# Changing an antibody Fv against a PqqD family protein

Target, a PqqD family protein from an Ilumatobacteraceae bacterium: MTAERRLPATMPRKRDQVMVAEFDTELVVLVPEHRQAHHLDDGLSLVLDSCDGETPTAQIVTEVTDGTGETVRDVERWLAGSIEVLHNLNMLEADAAWTSAD

Starting Fv, heavy and light chains: VH: QVQLVQSGAEVKKPGASVKVSCKASGYLSILDYINWVRQAPGQGLEWMGWIYPGNGRTNYAQKVQGRVTMTADTSTSTAYMDLRSLRSDDTAVYYCARTIILVGGLDSRYKDVWGQGTTVTVSS VL: DIVMTQTPLSLSVTPGQPASISCKSSQSVVRPNGPTRLYWYLQKPGQPPQLLIYEVSNRYSGVPDRFSGSGSGTDFTLKISRVEAEDVGIYYCMQGSFSPYTFGQGTKVEIK

Co-folded model of the target and the binder:
């Protein structure tokens, strides 16, 4: 049984220090500390595009639920998991509210 | 459920511009891309490009690059395709299509919804 | 640009009989880090295209199980196990793996 993840009230903010290039629908992100580029899949690319530090996470959950027909719980888990991946790749500004679920 | 409604038919002269709108009845989410596809009379389908409504990122087919601008207004859930310097071979039905991309960790059904089409006729 | 070549371009079928449409790409449409974005659409007379098969072999919601897709690399096939009157129209394959996205020429399916 996976522990429940918590979404922050607003989307985290992408670090100013990462450099982003577009590859069709996907993003390629250079994280300075890694000295390598990360090719994000579509889902992570779209979530990173939304990491403005301002957009309410509830708004994203509502819109994605409406568009996909998935349950609120499943969309919340997906969004939290995506943010965790981006955080672990060091692409987001630190947010003490974030914890890895496991 | 979610419908895409496009603007009405247009008749234009060569050299003019046309702007086609595509309104979604529901929300456009961060998982949406809006594709534009055209079909000349009696011909097959031709992809023109896509726009990501979330931040305005676009990708245009080379054949129309320089003449096309795709935009979106998320507050009205409306996408636009502006094609400039029209030629007679731009005569076609123009479709918008909403695609939700499947993502890892979300067990959603694929979604692909097309507008009704907008006929653009370019003649001198 | 990746050219998608469909065969046959026209097909006349007795109701209840099978149909098979080939789609060949000029180069591989397999993505190194994601699913192959190979789609099949049906355009019925006077209608916009509608999705039948996504990512090679997955039936779109509401599509009958008489439709099946298969293939890999450059060679893809749509099969209809028993053609019905409602299946009339033009079938297109499309690759969405590499920009610019490209469609096949279309295959017109008619009932005898």
């Amino acid at each position: 049984m996976t522990a429940e993840r918590r979404l922050p009230a607003t989307m985290p903010r992408k670090r100013d220090q990462v450099m982003v290039a577009e590859f069709d629908t996907e993003l390629v992100v250079l994280v300075p500390e890694h000295r390598q580029a990360h090719h994000l899949d579509d889902g992570l690319s779209l979530v990173l595009d939304s990491c403005d530090g301002e957009t309410p996470t509830a708004q994203i959950v509502t819109e994605v639920t409406d568009g996909t027909g998935e349950t609120v719980r499943d969309v919340e888990r997906w969004l939290a998991g995506s943010i965790e991946v981006l955080h672990n790749l060091n692409m987001l500004e630190a947010d003490a509210a974030w914890t890895s679920a496991d | 459920q979610v419908q895409l409604v496009q603007s009405g038919a247009e008749v234009k002269k060569p050299g003019a511009s046309v702007k086609v709108s595509c309104k979604a009845s529901g929300y456009l989410s961060i998982l949406d891309y809006i594709n534009w596809v055209r079909q000349a009379p009696g011909q097959g389908l031709e992809w023109m490009g896509w726009i990501y409504p979330g931040n305005g990122r676009t990708n245009y087919a080379q054949k129309v690059q320089g003449r096309v601008t795709m935009t979106a207004d998320t507050s009205t859930s409306t996408a636009y395709m502006d094609l400039r310097s029209l030629r007679s071979d731009d005569t076609a039905v123009y479709y918008c299509a909403r695609t939700i991309i499947l993502v890892g960790g979300l067990d959603s059904r694929y979604k692909d919804v097309w507008g009704q089409g907008t006929t653009v006729t370019v003649s001198s | 640009d990746i050219v998608m070549t469909q065969t046959p371009l026209s097909l006349s079928v007795t109701p209840g009989q099978p149909a098979s449409i080939s789609c060949k790409s000029s180069q591989s449409v397999v993505r190194p880090n994601g699913p192959t974005r190979l789609y099949w659409y049906l355009q019925k007379p006077g209608q916009p295209p509608q999705l039948l098969i996504y990512e090679v072999s997955n039936r779109y919601s509401g599509v009958p199980d008489r439709f099946s897709g298969s293939g890999s690399g450059t060679d893809f096939t749509l099969k209809i196990s028993r053609v019905e009157a409602e299946d009339v129209g033009i079938y297109y394959c499309m690759q969405g793996s590499f920009s610019p996205y490209t469609f096949g020429q279309g295959t017109k399916v008619e009932i005898k």

The target site was largely acidic. E22, D24, T25 and E26 formed a strand-and-loop edge, beside a helical surface where D42, D49, E63 and D66 lay around the hydrophobic L46, V64 and W78.

All structures and binding outcomes here were computational estimates, with nothing measured. Binder residues are called heavy or light and numbered sequentially along each chain, not by an antibody scheme. Each variant was compared with the parent sequence, the best design up to that point.

## Variant 1

In the heavy Y27->G/I100->H/I101->Q/G105->E variant, the binder's predicted hold on the target was about the same. Removing the CDR-H1 tyrosine cost its contacts with target E63 and D66. In CDR-H3, heavy H100 and Q101 still met target G67 and D42, while heavy E105 newly reached target W78, which may have offset the loss. The parent sequence stayed.

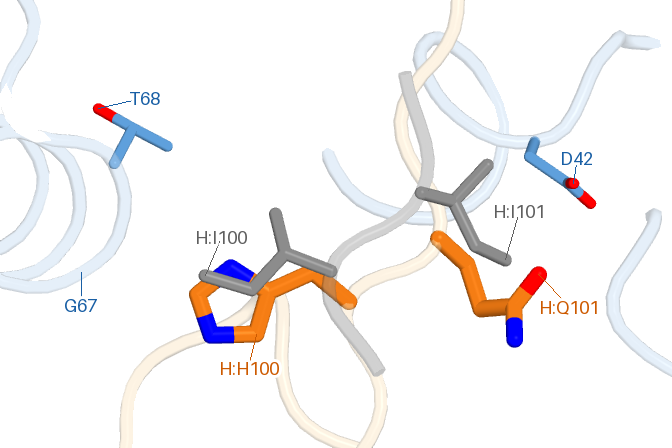
Heavy I101->Q/I100->H near target D42, G67 and T68, with old side chains gray, new ones orange and target residues blue. Only one of the repeated predictions is pictured each time, with dashes for its possible hydrogen bonds; the text follows the consensus of the predictions, so the two can differ.

## Variant 2

The predicted consequence of heavy S29->M/Y52->M/R57->L/R109->L was greatly weakened binding, with no reliable placement of the Fv. In the parent sequence, heavy S29 had touched target E63 and V64, heavy Y52 had covered target L46 and D49, and heavy R57 had formed a salt bridge with that aspartate. Heavy R109 had no stable contact. Removing two positive charges plausibly suited this acidic site poorly, and the set was dropped.

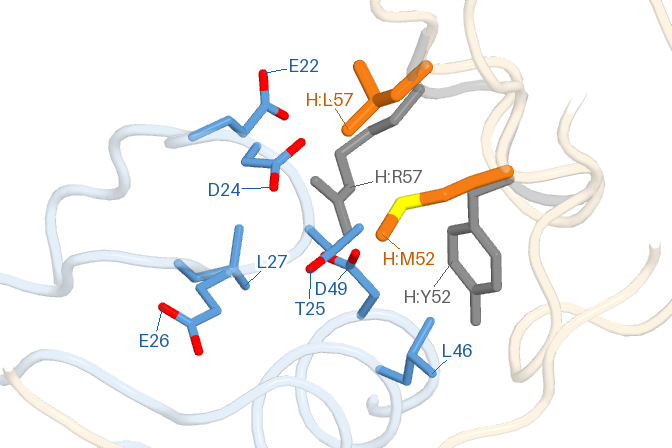
Heavy R57->L/Y52->M near target E22, D24, L46 and D49.

## Variant 3

Heavy Y33->F/G54->K with light R37->K was expected to strengthen the complex. Heavy F33 gave up the tyrosine's hydrogen bond to the target T25 backbone but still lay against T25 and L46. Heavy K54 added a salt bridge to target E63, where glycine had offered nothing. Light K37 kept the bridge to target D42 and lost the one to D24. The added charge pair was an appealing explanation, though untested alone. This became the parent sequence.

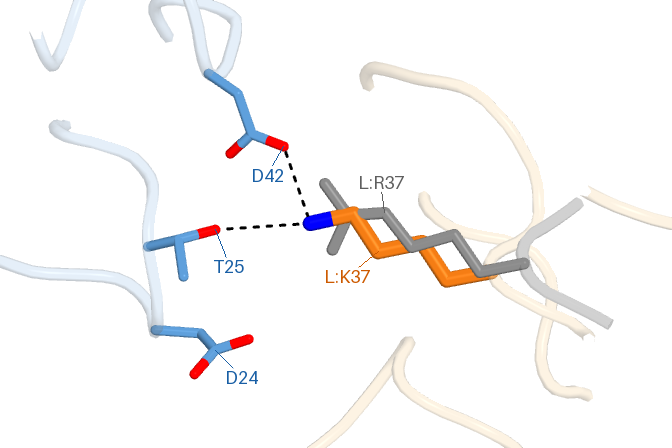
Light R37->K near target D24, T25 and D42.

## Variant 4

Heavy Y52->M/R57->N, both in CDR-H2, sharply weakened predicted binding and left no trustworthy model of the complex. Asparagine, short and neutral, could not replace the salt bridges from heavy R57 to target E22 and D49. Methionine also removed the ring over target L46, so either change could have been responsible. Neither was kept.

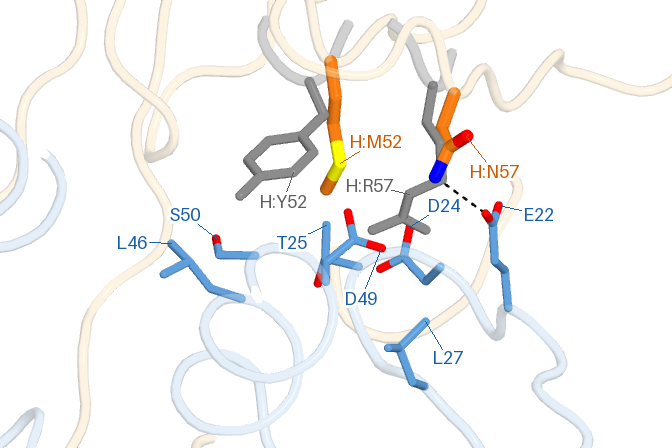
Heavy R57->N/Y52->M near target E22, L46 and D49.

## Variant 5

With heavy Y52->E/G104->D, the modelled hold on the target was essentially unchanged. Heavy E52 still contacted target L46 and D49, despite putting like charges close together, and heavy D104 only grazed target W78, as glycine had. Heavy R57 gained a hydrogen bond to the target T25 backbone. The tyrosine thus seemed dispensable, making loss of the arginine the likelier problem in variants 2 and 4. The parent sequence was retained.

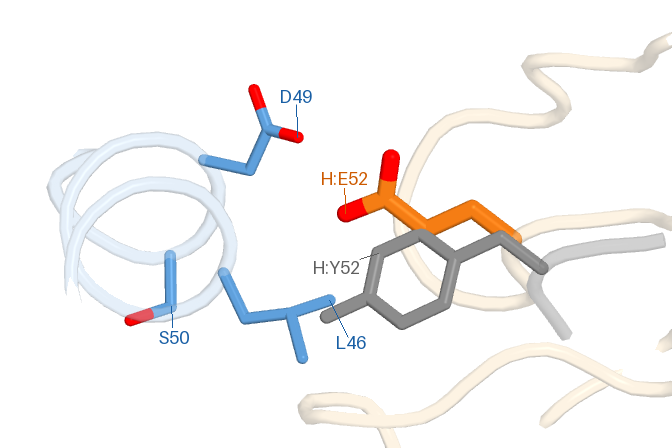
Heavy Y52->E near target L46, D49 and S50.

## Variant 6

The computed consequence of heavy F33->Y/K54->G with light N33->D/K37->R was much weaker binding. Three changes reversed variant 3, restoring the hydrogen bond to target T25 but removing the bridge to target E63. Light R37 paired with target E26 and D42. The new change, light N33->D, lost contact with target H39, including a hydrogen bond to its backbone. Another negative charge facing an acidic target may have compounded the reversals. The variant was discarded.

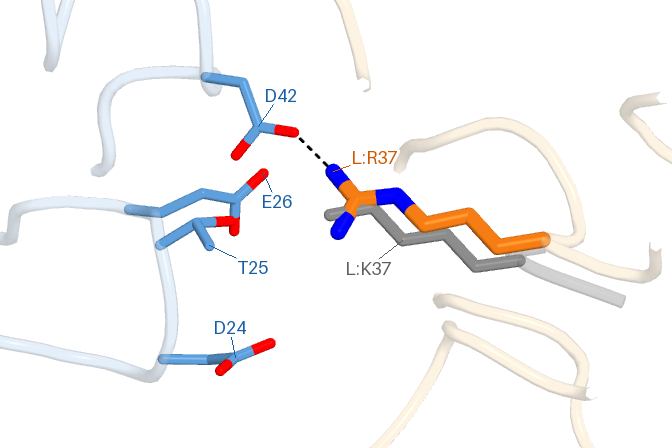
Light K37->R near target D24, E26 and D42.

## Variant 7

Heavy W50->Y/R57->Y/I101->R/G104->V was predicted to weaken the complex, and the Fv docked differently. Heavy W50 had hydrogen-bonded to target D24, and heavy R57 had paired with target E22 and D49. Both replacement tyrosines instead sat by target G67. Heavy residue 101 moved from target D42 to a salt bridge with D66, and heavy V104 met target Q59. The lost CDR-H2 contacts may have anchored the original orientation. Nothing was carried forward.

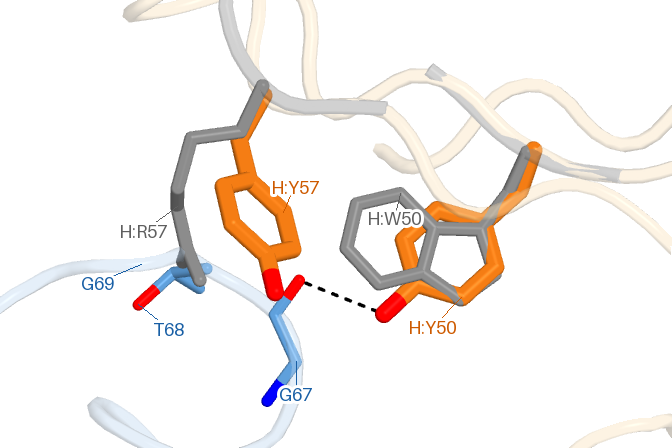
Heavy R57->Y/W50->Y near target G67, T68 and G69, with the old binder laid onto the new pose.

## Variant 8

Heavy G105->V/L106->I/S108->R with light S97->N weakened predicted binding severely, leaving the binding mode uncertain. Heavy L106 had rested against target E70, V75 and W78, and heavy S108 had hydrogen-bonded to E70. The other two positions had been marginal contacts. Adjacent beta-branched residues might have distorted the CDR-H3 tip, but no change was isolated. The parent sequence stood.

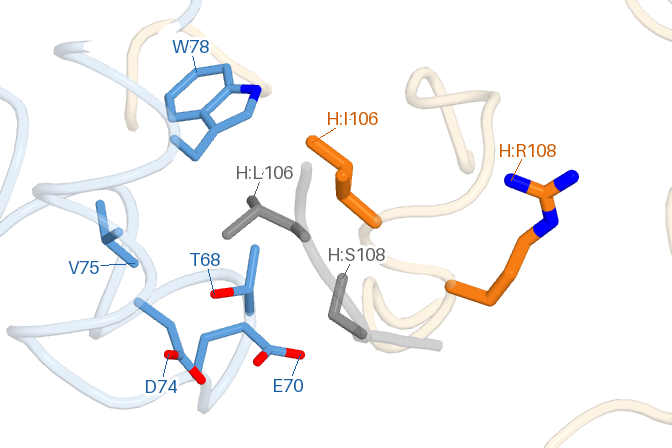
Heavy L106->I/S108->R near target E70, V75 and W78, with the variant laid onto the earlier design's pose.

## Variant 9

In the heavy I101->P/V103->L variant, the binder's predicted hold was stronger. Proline kept the contact with target D42 and may have stiffened CDR-H3. Heavy V103 had lain against target G43, whereas the longer leucine reached target W78, a good partner for an aliphatic side chain. The pair went forward together as the new parent sequence.

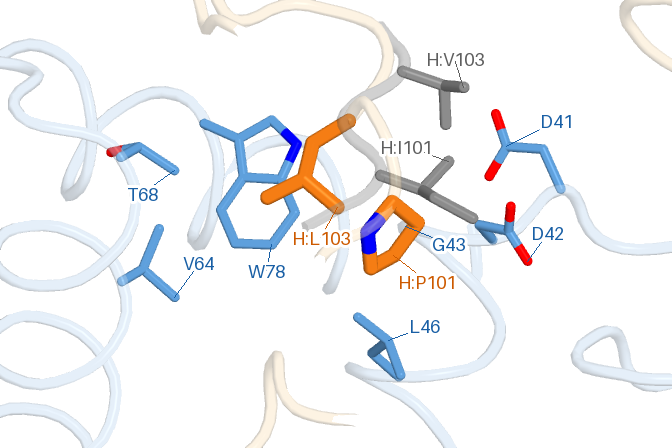
Heavy V103->L/I101->P near target D42, G43 and W78.

## Variant 10

The expected consequence of heavy L31->S/F33->M/L106->Y with light Y101->V was weakened binding. Heavy S31 merely brushed target L46 and V64, where leucine had fitted against V64 and G67. Heavy M33 kept target T25 but lost L46. Heavy Y106 lost the leucine's contacts around target W78, and light V101 could not make the tyrosine's hydrogen bond to target D24. The losses were too widespread to blame one change, and all were dropped.

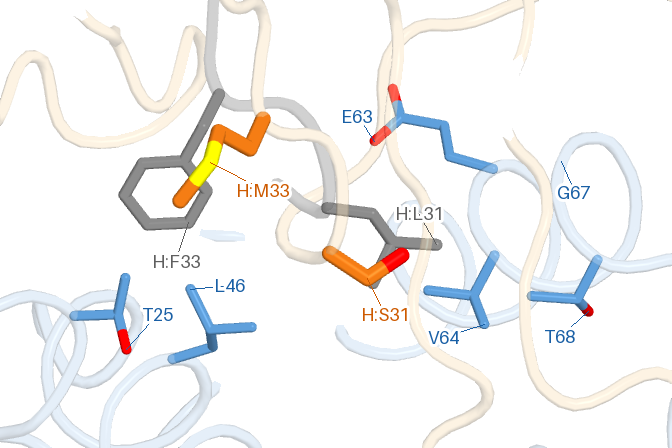
Heavy L31->S/F33->M near target T25, L46, V64 and G67.

## Variant 11

Heavy S29->T/I30->T/L106->G with light Y101->R was expected to weaken the complex. Heavy T29 only skimmed target E63. Heavy T30 added a hydrogen bond to E63 but gave up the isoleucine's contacts with target I60 and V64, and heavy G106 left the patch around target V75 and W78. Light R101 traded a hydrogen bond to target D24 for a salt bridge. The new polar contacts apparently did not repay the lost hydrophobic ones, so the parent sequence remained.

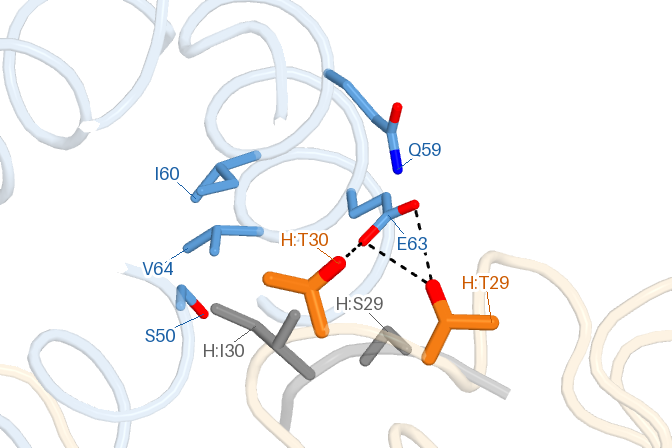
Heavy I30->T/S29->T near target I60, E63 and V64.

## Variant 12

Heavy P101->L/G105->A greatly weakened modelled binding. Heavy L101 kept target D42 and added L46, while heavy A105 remained at the fringe of target W78. Between them, heavy G104 lost its backbone hydrogen bond to W78. A change in loop shape was possible, but these positions had tolerated glutamine and glutamate in variant 1, and the contacts did not explain so large a drop. The pair was rejected.

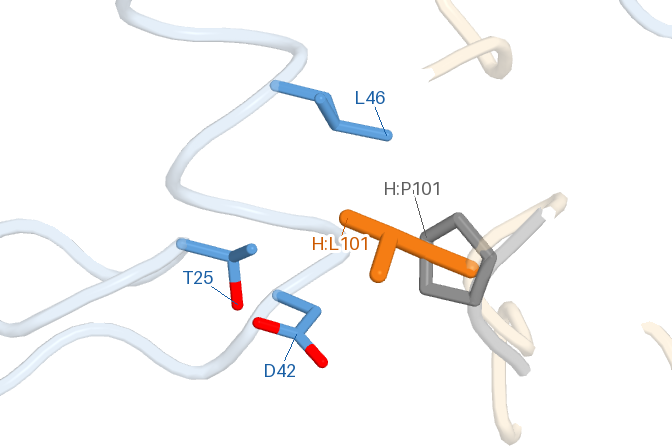
Heavy P101->L near target T25, D42 and L46.

## Variant 13

In the heavy S29->T/L31->V/I100->V/L102->I variant, the computed hold on the target was stronger. Heavy T29 stayed against target E63, and heavy V31 added target L46 to its contacts with V64 and G67. The two CDR-H3 positions remained peripheral. Heavy I30 gained side-chain contact with target E63, and heavy K54 now met target S50 and the D49 backbone. These conservative changes may have seated the Fv more snugly, and all four entered the parent sequence.

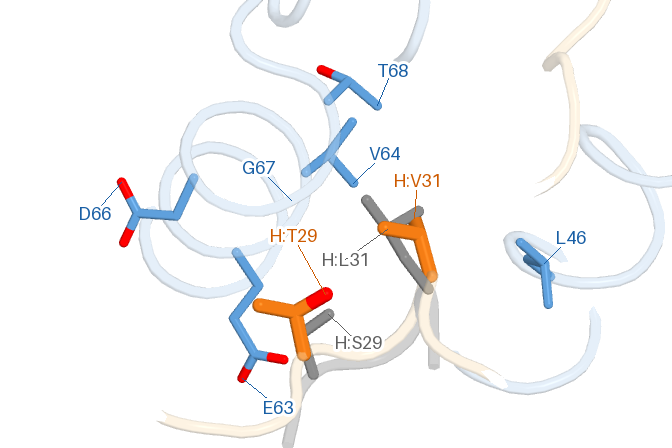
Heavy L31->V/S29->T near target L46, E63, V64 and G67.

## Variant 14

The predicted consequence of heavy T29->Y/K54->N/N55->K/G104->Y was far weaker binding. Heavy Y29 contacted target E63 and hydrogen-bonded to D66, but heavy Y27 lost both partners, suggesting that the rings competed. Heavy K55 took over the bond to the target D49 backbone, while heavy N54 hardly reached D49 or S50. Heavy Y104 kept the backbone bond to target W78. These mostly exchanged contacts did not account for the size of the loss. The variant was set aside.

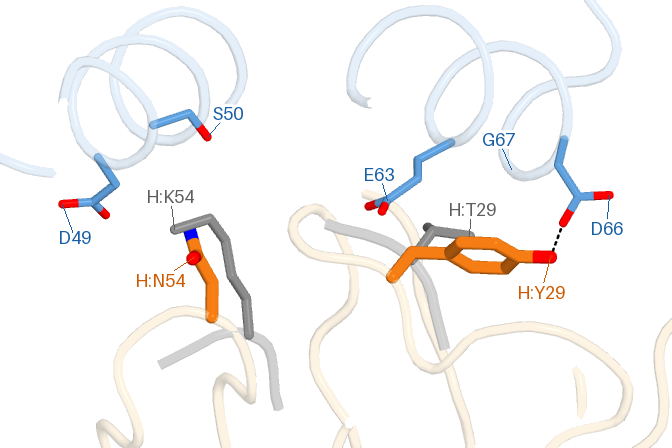
Heavy T29->Y/K54->N near target D49, S50, E63 and D66.

## Variant 15

Heavy T29->Q/L103->R was expected to weaken the complex substantially. Heavy Q29 still touched target E63, but heavy R103 lost the leucine's contacts with target G43 and W78 and found no stable partner. Heavy Y27 also let go of target D66, and heavy R57 of the T25 backbone. A charged side chain probably suited this nonpolar spot poorly, although the glutamine could have contributed. Neither change was kept.

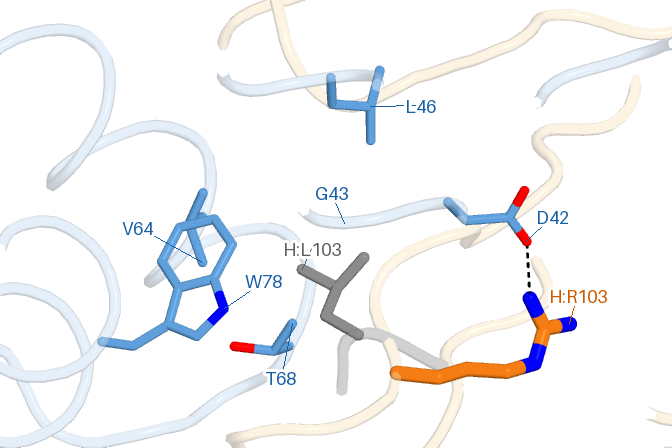
Heavy L103->R near target G43, L46, V64 and W78.

## What the predictions favored

Variant 13 was the best overall, with a confidently modelled interface and far better predicted binding than the start. It carried heavy S29->T/L31->V/Y33->F/G54->K/I100->V/I101->P/L102->I/V103->L and light R37->K.

Final sequence: VH: QVQLVQSGAEVKKPGASVKVSCKASGYLTIVDFINWVRQAPGQGLEWMGWIYPKNGRTNYAQKVQGRVTMTADTSTSTAYMDLRSLRSDDTAVYYCARTVPILGGLDSRYKDVWGQGTTVTVSS VL: DIVMTQTPLSLSVTPGQPASISCKSSQSVVRPNGPTKLYWYLQKPGQPPQLLIYEVSNRYSGVPDRFSGSGSGTDFTLKISRVEAEDVGIYYCMQGSFSPYTFGQGTKVEIK

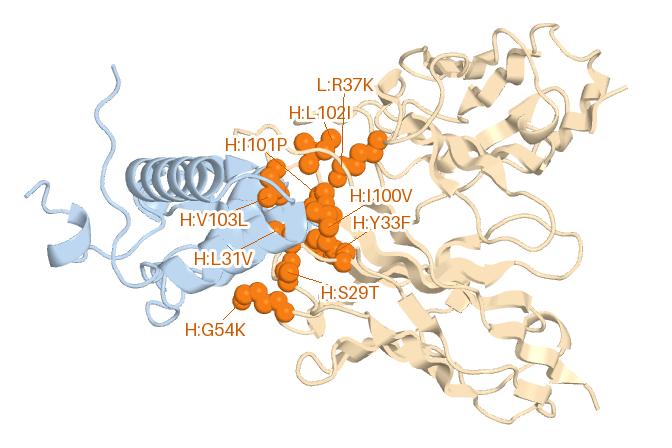
The final complex, with the target pale blue, the binder pale orange and side chains that differ from the start as orange spheres.

The predictions favored hydrophobic side chains over the target's helices: heavy I30, V31 and F33 across target I60, V64 and L46, and leucines at heavy 103 and 106 against target W78. Heavy P101 sat by target D42, with small heavy T29 beside target E63.

Around that core, they favored positive charges and hydrogen-bond donors. Heavy K54 and R57 met target D49, light R31 and K37 paired with target E26 and D42, and light N33 bonded to the target H39 backbone. Heavy W50, heavy N59 and light Y101 all hydrogen-bonded to target D24.

Because changes always came in groups, the cautions were inferences. The models argued against replacing heavy R57 or L106, putting polar residues at heavy 30, 31 or 103, enlarging heavy 29 beyond threonine, or making light 33 acidic. Even on this acidic target, added positive charge appeared useful only in the right place, with the hydrophobic contacts left intact.